Side chains at the interface of a minibinder and ribosomal protein uS5

Our target is uS5, a protein of the small ribosomal subunit, from Magnetococcus marinus. The site combines an exposed beta strand with neighboring helices, offering backbone hydrogen bonds, hydrophobic patches and several basic side chains.

Here is the target sequence: MSQREKKNQEAVYESESEFIEKLVAIKRTAKVVKGGSRFNFSAIVVVGDGKGSVGYGLGKAKEVPEAIRKATDQAQKQMIKVEIKDGRTIFHETIGRFGAGNVVLRPASAGTGIIAGGSMRPIFEAIGISDVLAKSTGTSNPHNLIKATFAALQNISPPKRVAAKRGLAAKNVRIRD

And here is the starting minibinder, 63 residues long: MIIVKLPLAAESWEDLFEIIRRIYEIERENPGIIIEWEIIPPVDWPKITEEHFDELEETDKLQ

Predicted complex (target, then binder):
């Protein structure tokens, strides 16, 4: 393969086979037991195809590399698909909440770039959004912010798609129907 | 025994490895201290590479 052919394959490569993978956080926790302490690691990873598919995962293990691998594997198995306007932004303003996390996403014009806090930016890079305005309030906890951001993304409805959020959230009590 | 919780941000992959090494050095020097840590990347954190995974394995050996 010549260098020119490798460059062309890199563009095709992103469309064919490998996910964009972003590490969001690494954490060590301790558990005090008789005889000492036991350590666990956790990692949060975001993966996407750059074309509207994105997922996140939480991996836990006794070693950091294994926690990252588990998070990556989980993220790849839990992908959502979001319609991307013009291959660069979202169709409309949306809000997502999880726990204390509160996220507002707004479309942006071409050339604006990703204007987002640190834990949210990997999501937009992985999903293939190049122009977006994102604001978070409440928590700085990466896990809650990521979940809130995913909730916001799932609320995006292109003009012809019906979003039945109330129906999807209905409980047996309300449905007794 | 004392558990210390450290939320930290790393400025680069090299900074992350150095933070972890220093944490474990502190634990070795102070056997009654256990550090629970969380490290968050800055914006524009470079893609993780095989060399980064190798370094993470090496830091795991220090605890």
């Amino acid at each position: 393969m010549s260098q020119r052919e490798k460059k062309n394959q890199e563009a095709v490569y992103e469309s064919e086979s490998e996910f964009i993978e972003k590490l969001v956080a690494i954490k060590r926790t301790a558990k005090v037991v008789k005889g000492g302490s036991r350590f666990n690691f956790s990692a949060i990873v975001v993966v996407g195809d750059g074309k509207g598919s994105v997922g996140y995962g939480l991996g836990k293990a006794k070693e950091v590399p294994e926690a990252i691998r588990k998070a990556t594997d989980q993220a790849q198995k839990q992908m959502i698909k979001v319609e991307i306007k013009d291959g660069r932004t979202i169709f409309h303003e949306t809000i997502g909440r999880f726990g204390a996390g509160n996220v507002v996403l707004r479309p942006a014009s071409a050339g604006t770039g990703i204007i987002a806090g640190g834990s949210m930016r990997p999501i937009f890079e992985a999903i293939g959004i190049s122009d977006v305005l994102a604001k978070s309030t409440g928590t700085s906890n990466p896990h809650n912010l990521i979940k809130a951001t995913f909730a916001a993304l799932q609320n995006i409805s292109p003009p012809k798609r019906v979003a039945a959020k109330r129906g999807l959230a209905a409980k047996n009590v309300r449905i007794r129907d | 025994m004392i558990i210390v919780k450290l939320p930290l941000a790393a400025e680069s992959w090299e900074d992350l490895f150095e933070i972890i090494r220093r944490i474990y050095e502190i634990e070795r020097e102070n056997p009654g201290i256990i550090i629970e840590w969380e490290i968050i990347p800055p914006v524009d954190w470079p893609k993780i590479t095989e060399e980064h995974f190798d370094e993470l394995e090496e830091t795991d050996k220090l605890q």

The binder's second strand pairs with the target at I26 and R28, while its second helix lies across the target's V64, P65 and I68. All structures and outcomes here come from computation, and none from experiment. Each candidate is made from the best design so far, which we call the parent.

We begin with I34V+V43K+D44P+F53L. In the parent, I34 touches target F39, V43 touches target R121, F53 rests on target P65 and I68, and D44 has no regular partner. Relative to the parent, these mutations give an equivalent predicted binder, so we leave them behind. The smaller V34 and L53 keep the same partners, while K43 meets target R121 and P122 and hydrogen-bonds to the backbone of target L23. P44 only grazes target E125. Smaller hydrophobic residues seem tolerable at 34 and 53, though gains and losses could be cancelling.

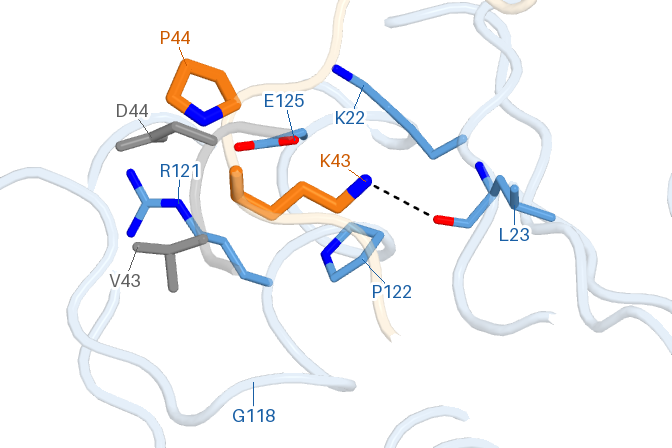
V43K and D44P near target L23, R121, P122 and E125, with old side chains gray, new ones orange and target residues blue. Throughout, dashed lines are the polar contacts of just the one model drawn; the text counts only contacts that most of the models share.

Next comes M1P+P42E+D44S+K47N. The binder's M1 and K47 just brush target S37 and E21, respectively, and P42 and D44 make no lasting contact. With these mutations, the predicted association improves greatly, and this becomes the parent. P1 now sits on target V32, S44 hydrogen-bonds to target E125, and N47 lies against target I20, while E42 stays free. Replacing a carboxylate with a hydroxyl near a glutamate plausibly helps, but we cannot credit any one mutation.

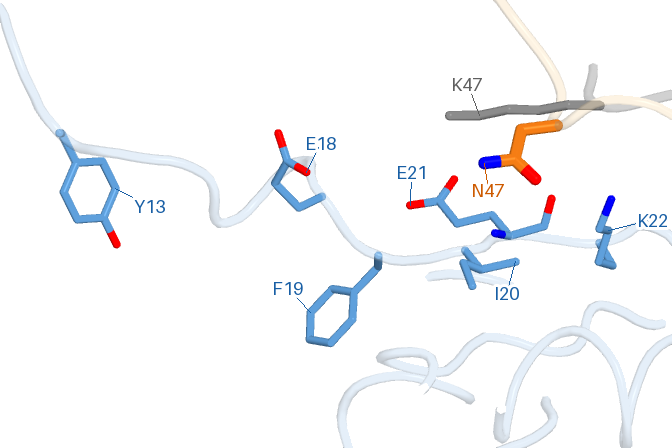
K47N beside target Y13 and the stretch from E18 to K22.

Now consider P1M+E36T+P41A+F53G. P1 touches target V32, E36 target T29 and A30, P41 target V24, and F53 target P65, I68 and R69. This variant is predicted to perform far worse than the parent and is dropped. It has no reliable modelled placement, so we cannot read its contacts. Glycine at 53 is one suspect, since it removes a hydrophobic side chain and tends to destabilize helices.

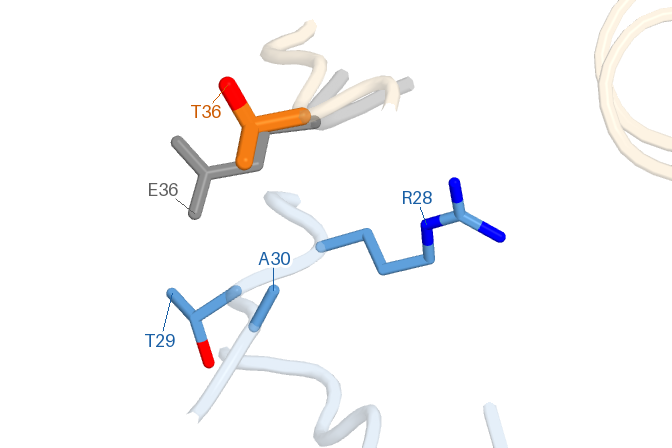
E36T, shown with target R28, T29 and A30.

In W13F+I35W+E38V+L56G, we change W13, which touches target L23, and I35, whose backbone bonds to target R28. E38 lies against target K27 and P142, and L56 against target V64 and P65. The mutations make a much poorer predicted binder, and the parent stays. Again, no trustworthy arrangement of the complex emerges. Stripping the leucine from the helix could be costly, but so could altering the pairing strand.

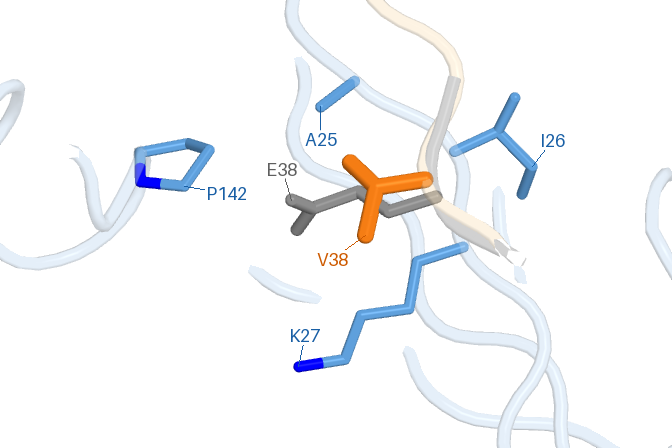
E38V, shown with target A25, I26, K27 and P142.

The candidate P46Q+Q63M replaces a proline that skims target K22 and a terminal glutamine that hydrogen-bonds to target R28 and touches target F41. Here the computed association deteriorates sharply, so neither is kept. M63 lies against target R28, F39 and F41 without the hydrogen bond, and Q46 only grazes target E21 and K22. Extra hydrophobic contact may be a poor substitute for that bond, and losing proline may also loosen the loop.

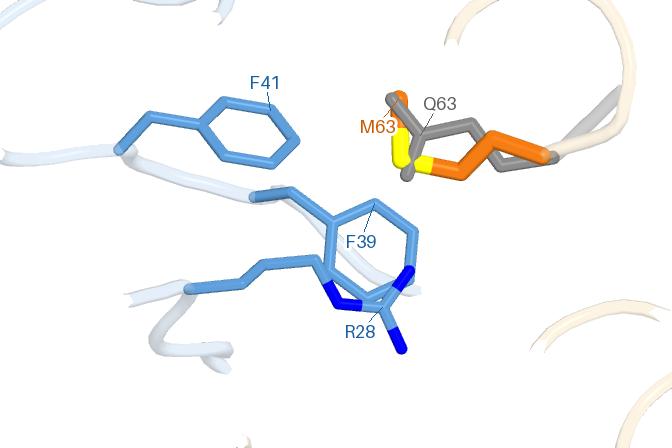
Q63M among target R28, F39 and F41.

We turn to P7K+W45L. P7 has no stable partner, and W45 bonds through its backbone to target K22. This variant is predicted to perform better than the parent and takes its place. K7 reaches target S140 with a hydrogen bond, and L45 keeps the backbone bond, which needs no indole ring. Nearby packing rearranges, with binder L16 meeting target I26 and binder I40 moving from target A25 to P142. Either the new bond or the repacking could explain the gain.

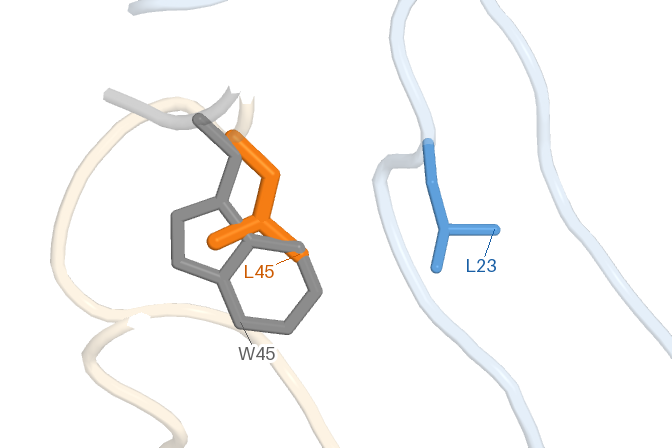
W45L next to target L23.

Take E36S+N47G. E36 leans on target T29 and bonds to the backbone of target A30, while N47 now bonds to the backbone of target E21. Relative to the parent, the pair makes a poorer predicted binder and is set aside. S36 preserves its hydrogen bond but loses the packing, and G47 retains only glancing contacts. Both replacements may be too small to do the whole job.

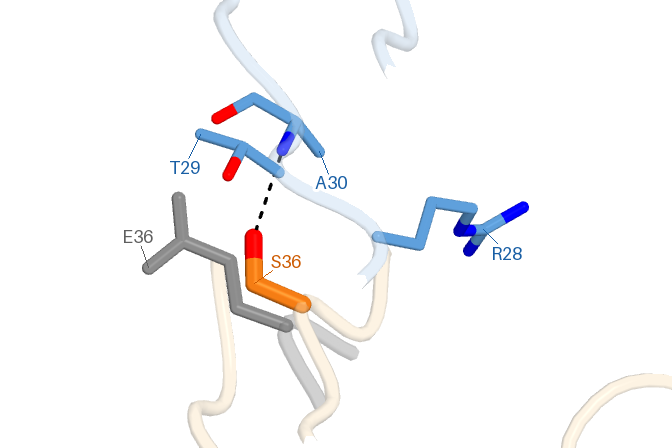
E36S alongside target R28, T29 and A30.

Q63V changes only the glutamine that bonds to target R28 and rests on target F41. With this mutation, the modelled association deteriorates, so glutamine stays. Valine touches target F39 instead, and its side chain cannot hydrogen-bond. Binder Y24 also loses its contact with target R28. This suggests that the terminus benefits from a polar group that reaches the arginine.

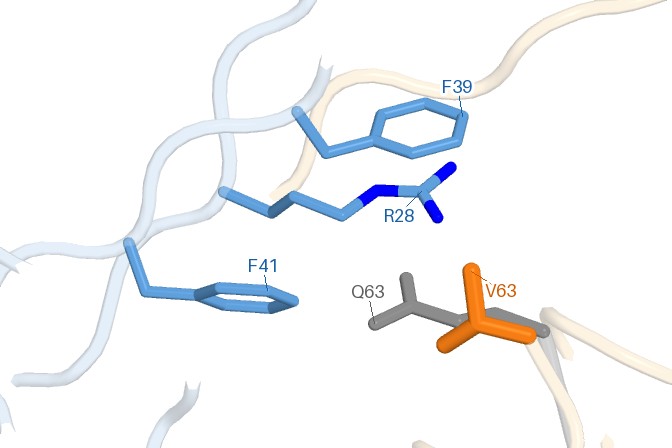
Q63V with target R28, F39 and F41.

Next is W13L+Y24Q+I35W+E38Y. W13 contacts target L23, Y24 and the backbone of I35 engage target R28, and E38 contacts target K27. The variant is expected to perform far worse than the parent, and we discard it. L13 and Q24 both lose touch with the target, although W35 keeps the backbone bond and Y38 spreads over target A25, K27 and P142. Binder S44 and L45 lose their hydrogen bonds too. The added tyrosine surface apparently cannot offset these scattered losses.

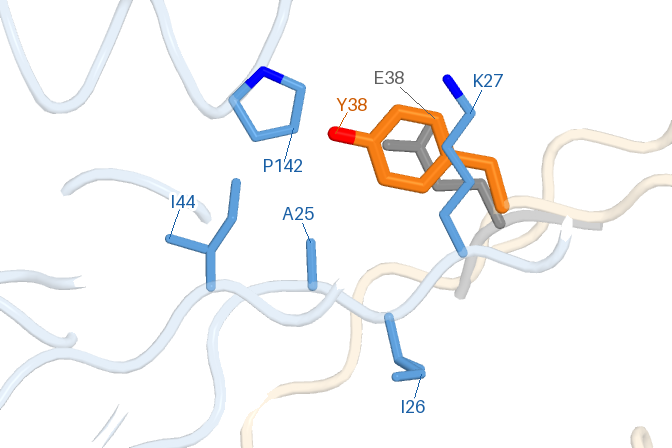
E38Y near target A25, I26, K27, I44 and P142.

E11N alters a loop residue with no consistent target contact. It makes an essentially equivalent predicted binder, and the parent is unchanged. Asparagine finds no partner either, and despite some contact shifts elsewhere, the charge at this position seems to matter little.

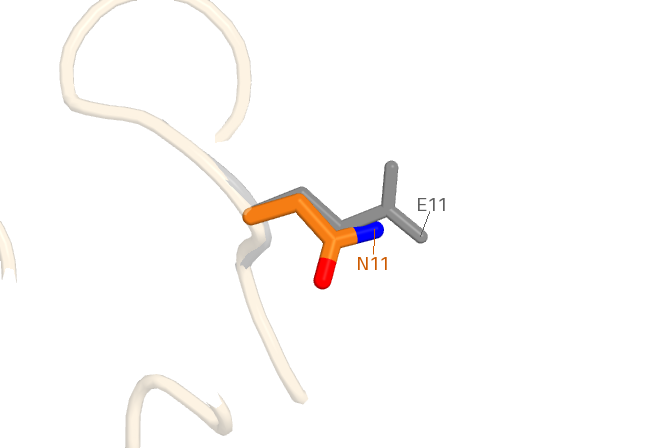
E11N, with no target residue close enough to draw.

Now we try E36V+E38Y+I48Y+F53W. E36 and E38 lie along the target strand at T29, A30 and K27, I48 touches target I68, and F53 covers target P65, I68 and R69. With this set, the predicted association deteriorates greatly, and we keep the parent. The binder shifts, placing W53 on target I26, V64 and P65 and leaving Y48 scarcely touching target I68. Y38 still meets target K27, but V36 cannot make the side-chain bond to target A30. The larger rings at 48 and 53 may fit poorly in the original arrangement.

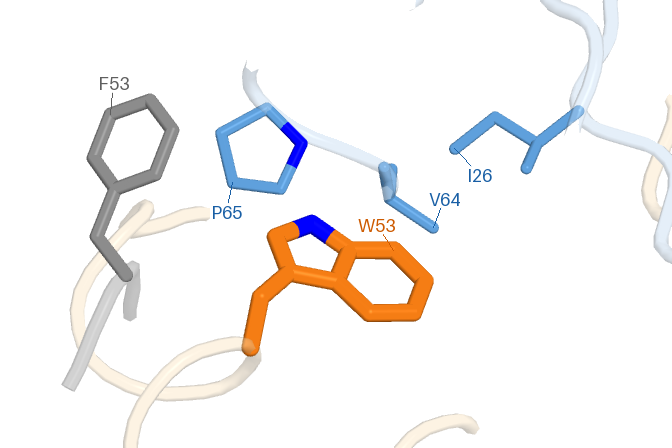
F53W with target I26, V64 and P65, the old binder laid onto the new pose.

In W37Y+P46I, the tryptophan being replaced nestles against target I26, R28 and F41, while the proline just brushes target K22. This variant is computed to perform worse than the parent and is not retained. Y37 keeps its backbone bond and packing with target R28 but loses the other partners, while I46 settles against target K22. Tyrosine is probably too small to span the patch that the indole covers.

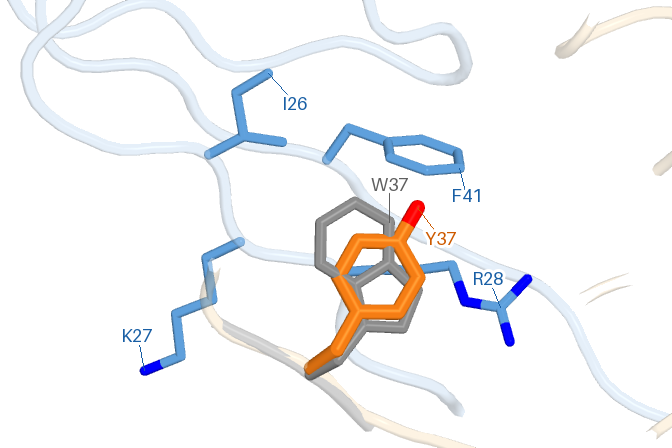
W37Y facing target I26, K27, R28 and F41.

Y24E+W37Y pairs the same tryptophan mutation with a change to the tyrosine lying on target R28. Together they make a poorer predicted binder, so the parent stands. Y37 again lacks contact with target I26 and F41, and E24 forms no steady interaction despite the nearby arginine. The repeated loss points toward the tryptophan's importance, although neither candidate isolates it.

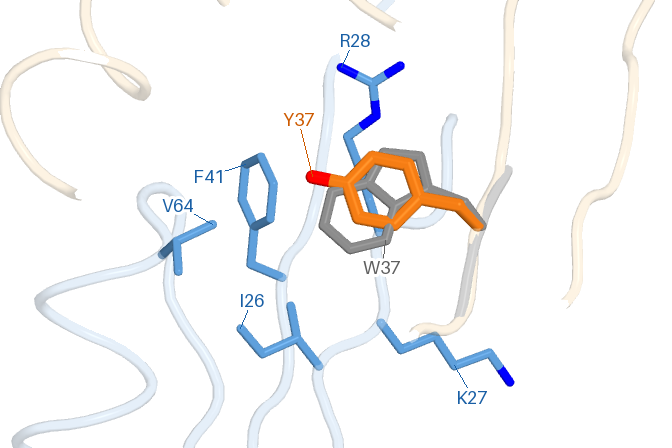
W37Y with target I26, K27, R28, F41 and V64.

Q63D returns us to the glutamine that engages target R28 and F41. With aspartate there, the predicted association weakens slightly, and the mutation is left out. D63 has no stable contact, and binder Y24 slips off target R28. Aspartate may be too short, even with a complementary charge, though the contacts do not explain why it costs less than valine.

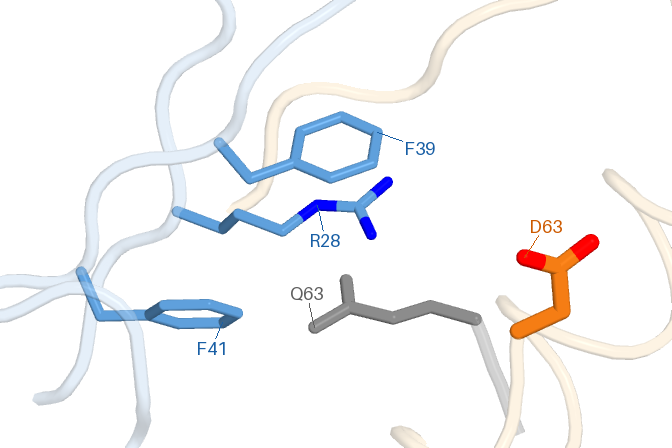
Q63D, shown with target R28, F39 and F41.

Consider I3V+E27Q. I3 grazes target V32, and E27 forms a salt bridge with target R28. This variant is predicted to perform on par with the parent, which we retain. V3 has no regular contact, and Q27 hydrogen-bonds to the same arginine, so a neutral partner may suffice. Binder Y24 and D60 also lose contacts with target R28 and V64, respectively, which cautions us against calling those essential.

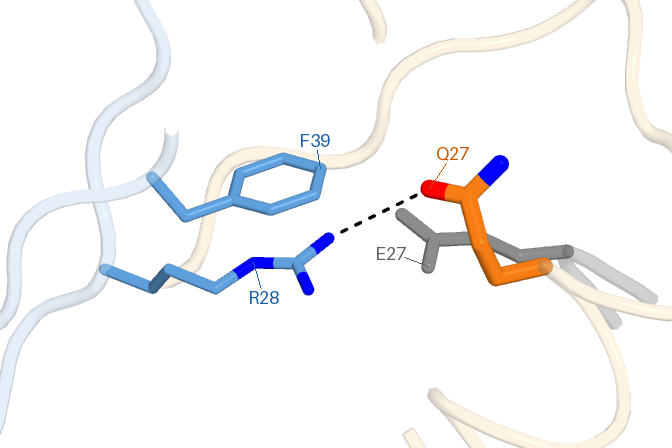
E27Q beside target R28 and F39.

A9T changes a loop alanine that has no lasting contact with the target. Relative to the parent, it makes a slightly better predicted binder, and we carry it forward. T9 has no partner either, but binder I48 gains a backbone bond with target E21 and packing against target L23. The benefit is presumably indirect, by a route the contacts do not reveal.

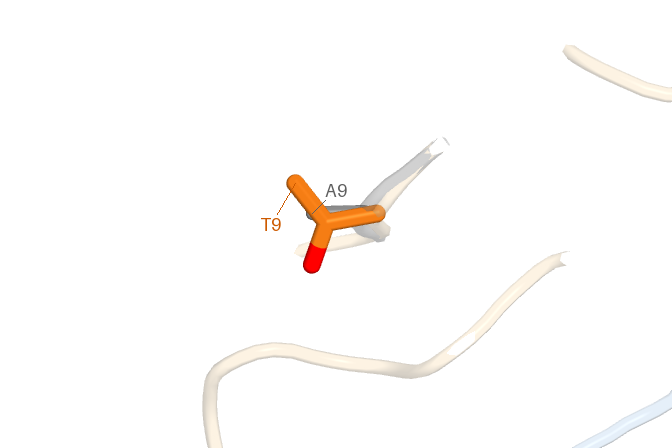
A9T, with no target residue near enough to show.

Then comes Y24R+F53W+L56M+Q63N. Y24 and Q63 both engage target R28, Q63 also touches target F41, and F53 and L56 cover the target helix between V64 and R69. With these mutations, the modelled association deteriorates, and none is kept. W53 and M56 maintain the helix contacts, with M56 adding target I68. However, R24 puts a positive charge beside target R28, and N63 loses contact. The trouble therefore seems more likely to lie around that arginine.

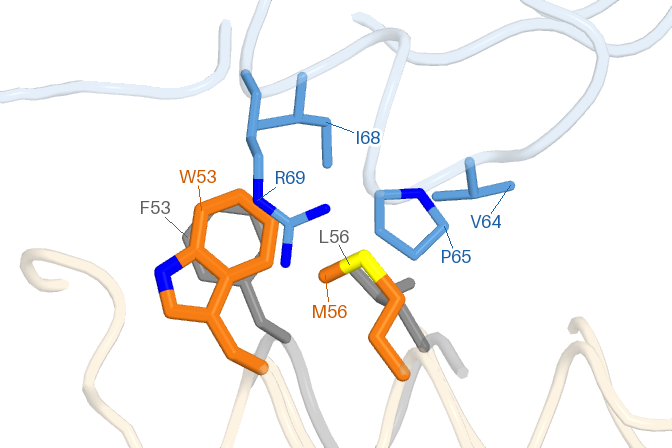
F53W and L56M against target V64, P65, I68 and R69.

The best design overall carries M1P+P7K+A9T+P42E+D44S+W45L+K47N. It is predicted to be a far better binder than the start, and its interface is modelled with confidence.

Here is its sequence: PIIVKLKLTAESWEDLFEIIRRIYEIERENPGIIIEWEIIPEVSLPNITEEHFDELEETDKLQ

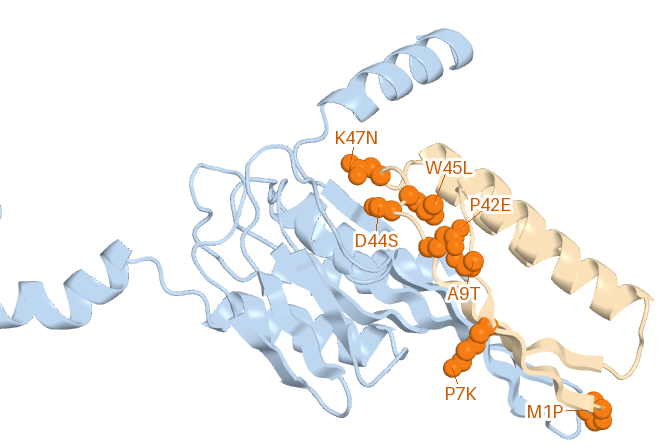
The whole final complex, with the target pale blue, the binder pale orange and side chains that differ from the start as orange spheres.

So what does this target want? The predictions favor a binder strand that pairs through positions 37 and 39 with target R28 and I26. Along it, they favor tryptophan at 37 to cover target I26 and F41, and glutamate at 36 to combine packing with a hydrogen bond. Around target R28, they favor glutamine at binder position 63 and a hydrogen-bond acceptor at 27, with less certain support for tyrosine at 24. Against the target helix, they favor hydrophobic side chains at binder positions 53 and 56.

At the binder's edges, the favored combination is proline at 1, lysine at 7, threonine at 9, and a loop with serine at 44, leucine at 45 and asparagine at 47, although only the threonine was tested alone. The predictions argue against valine or shorter polar residues at 63 and, on the evidence of combined mutations, against glycine in the contacting helix, smaller side chains at 13 and 37, and positive charge beside target R28.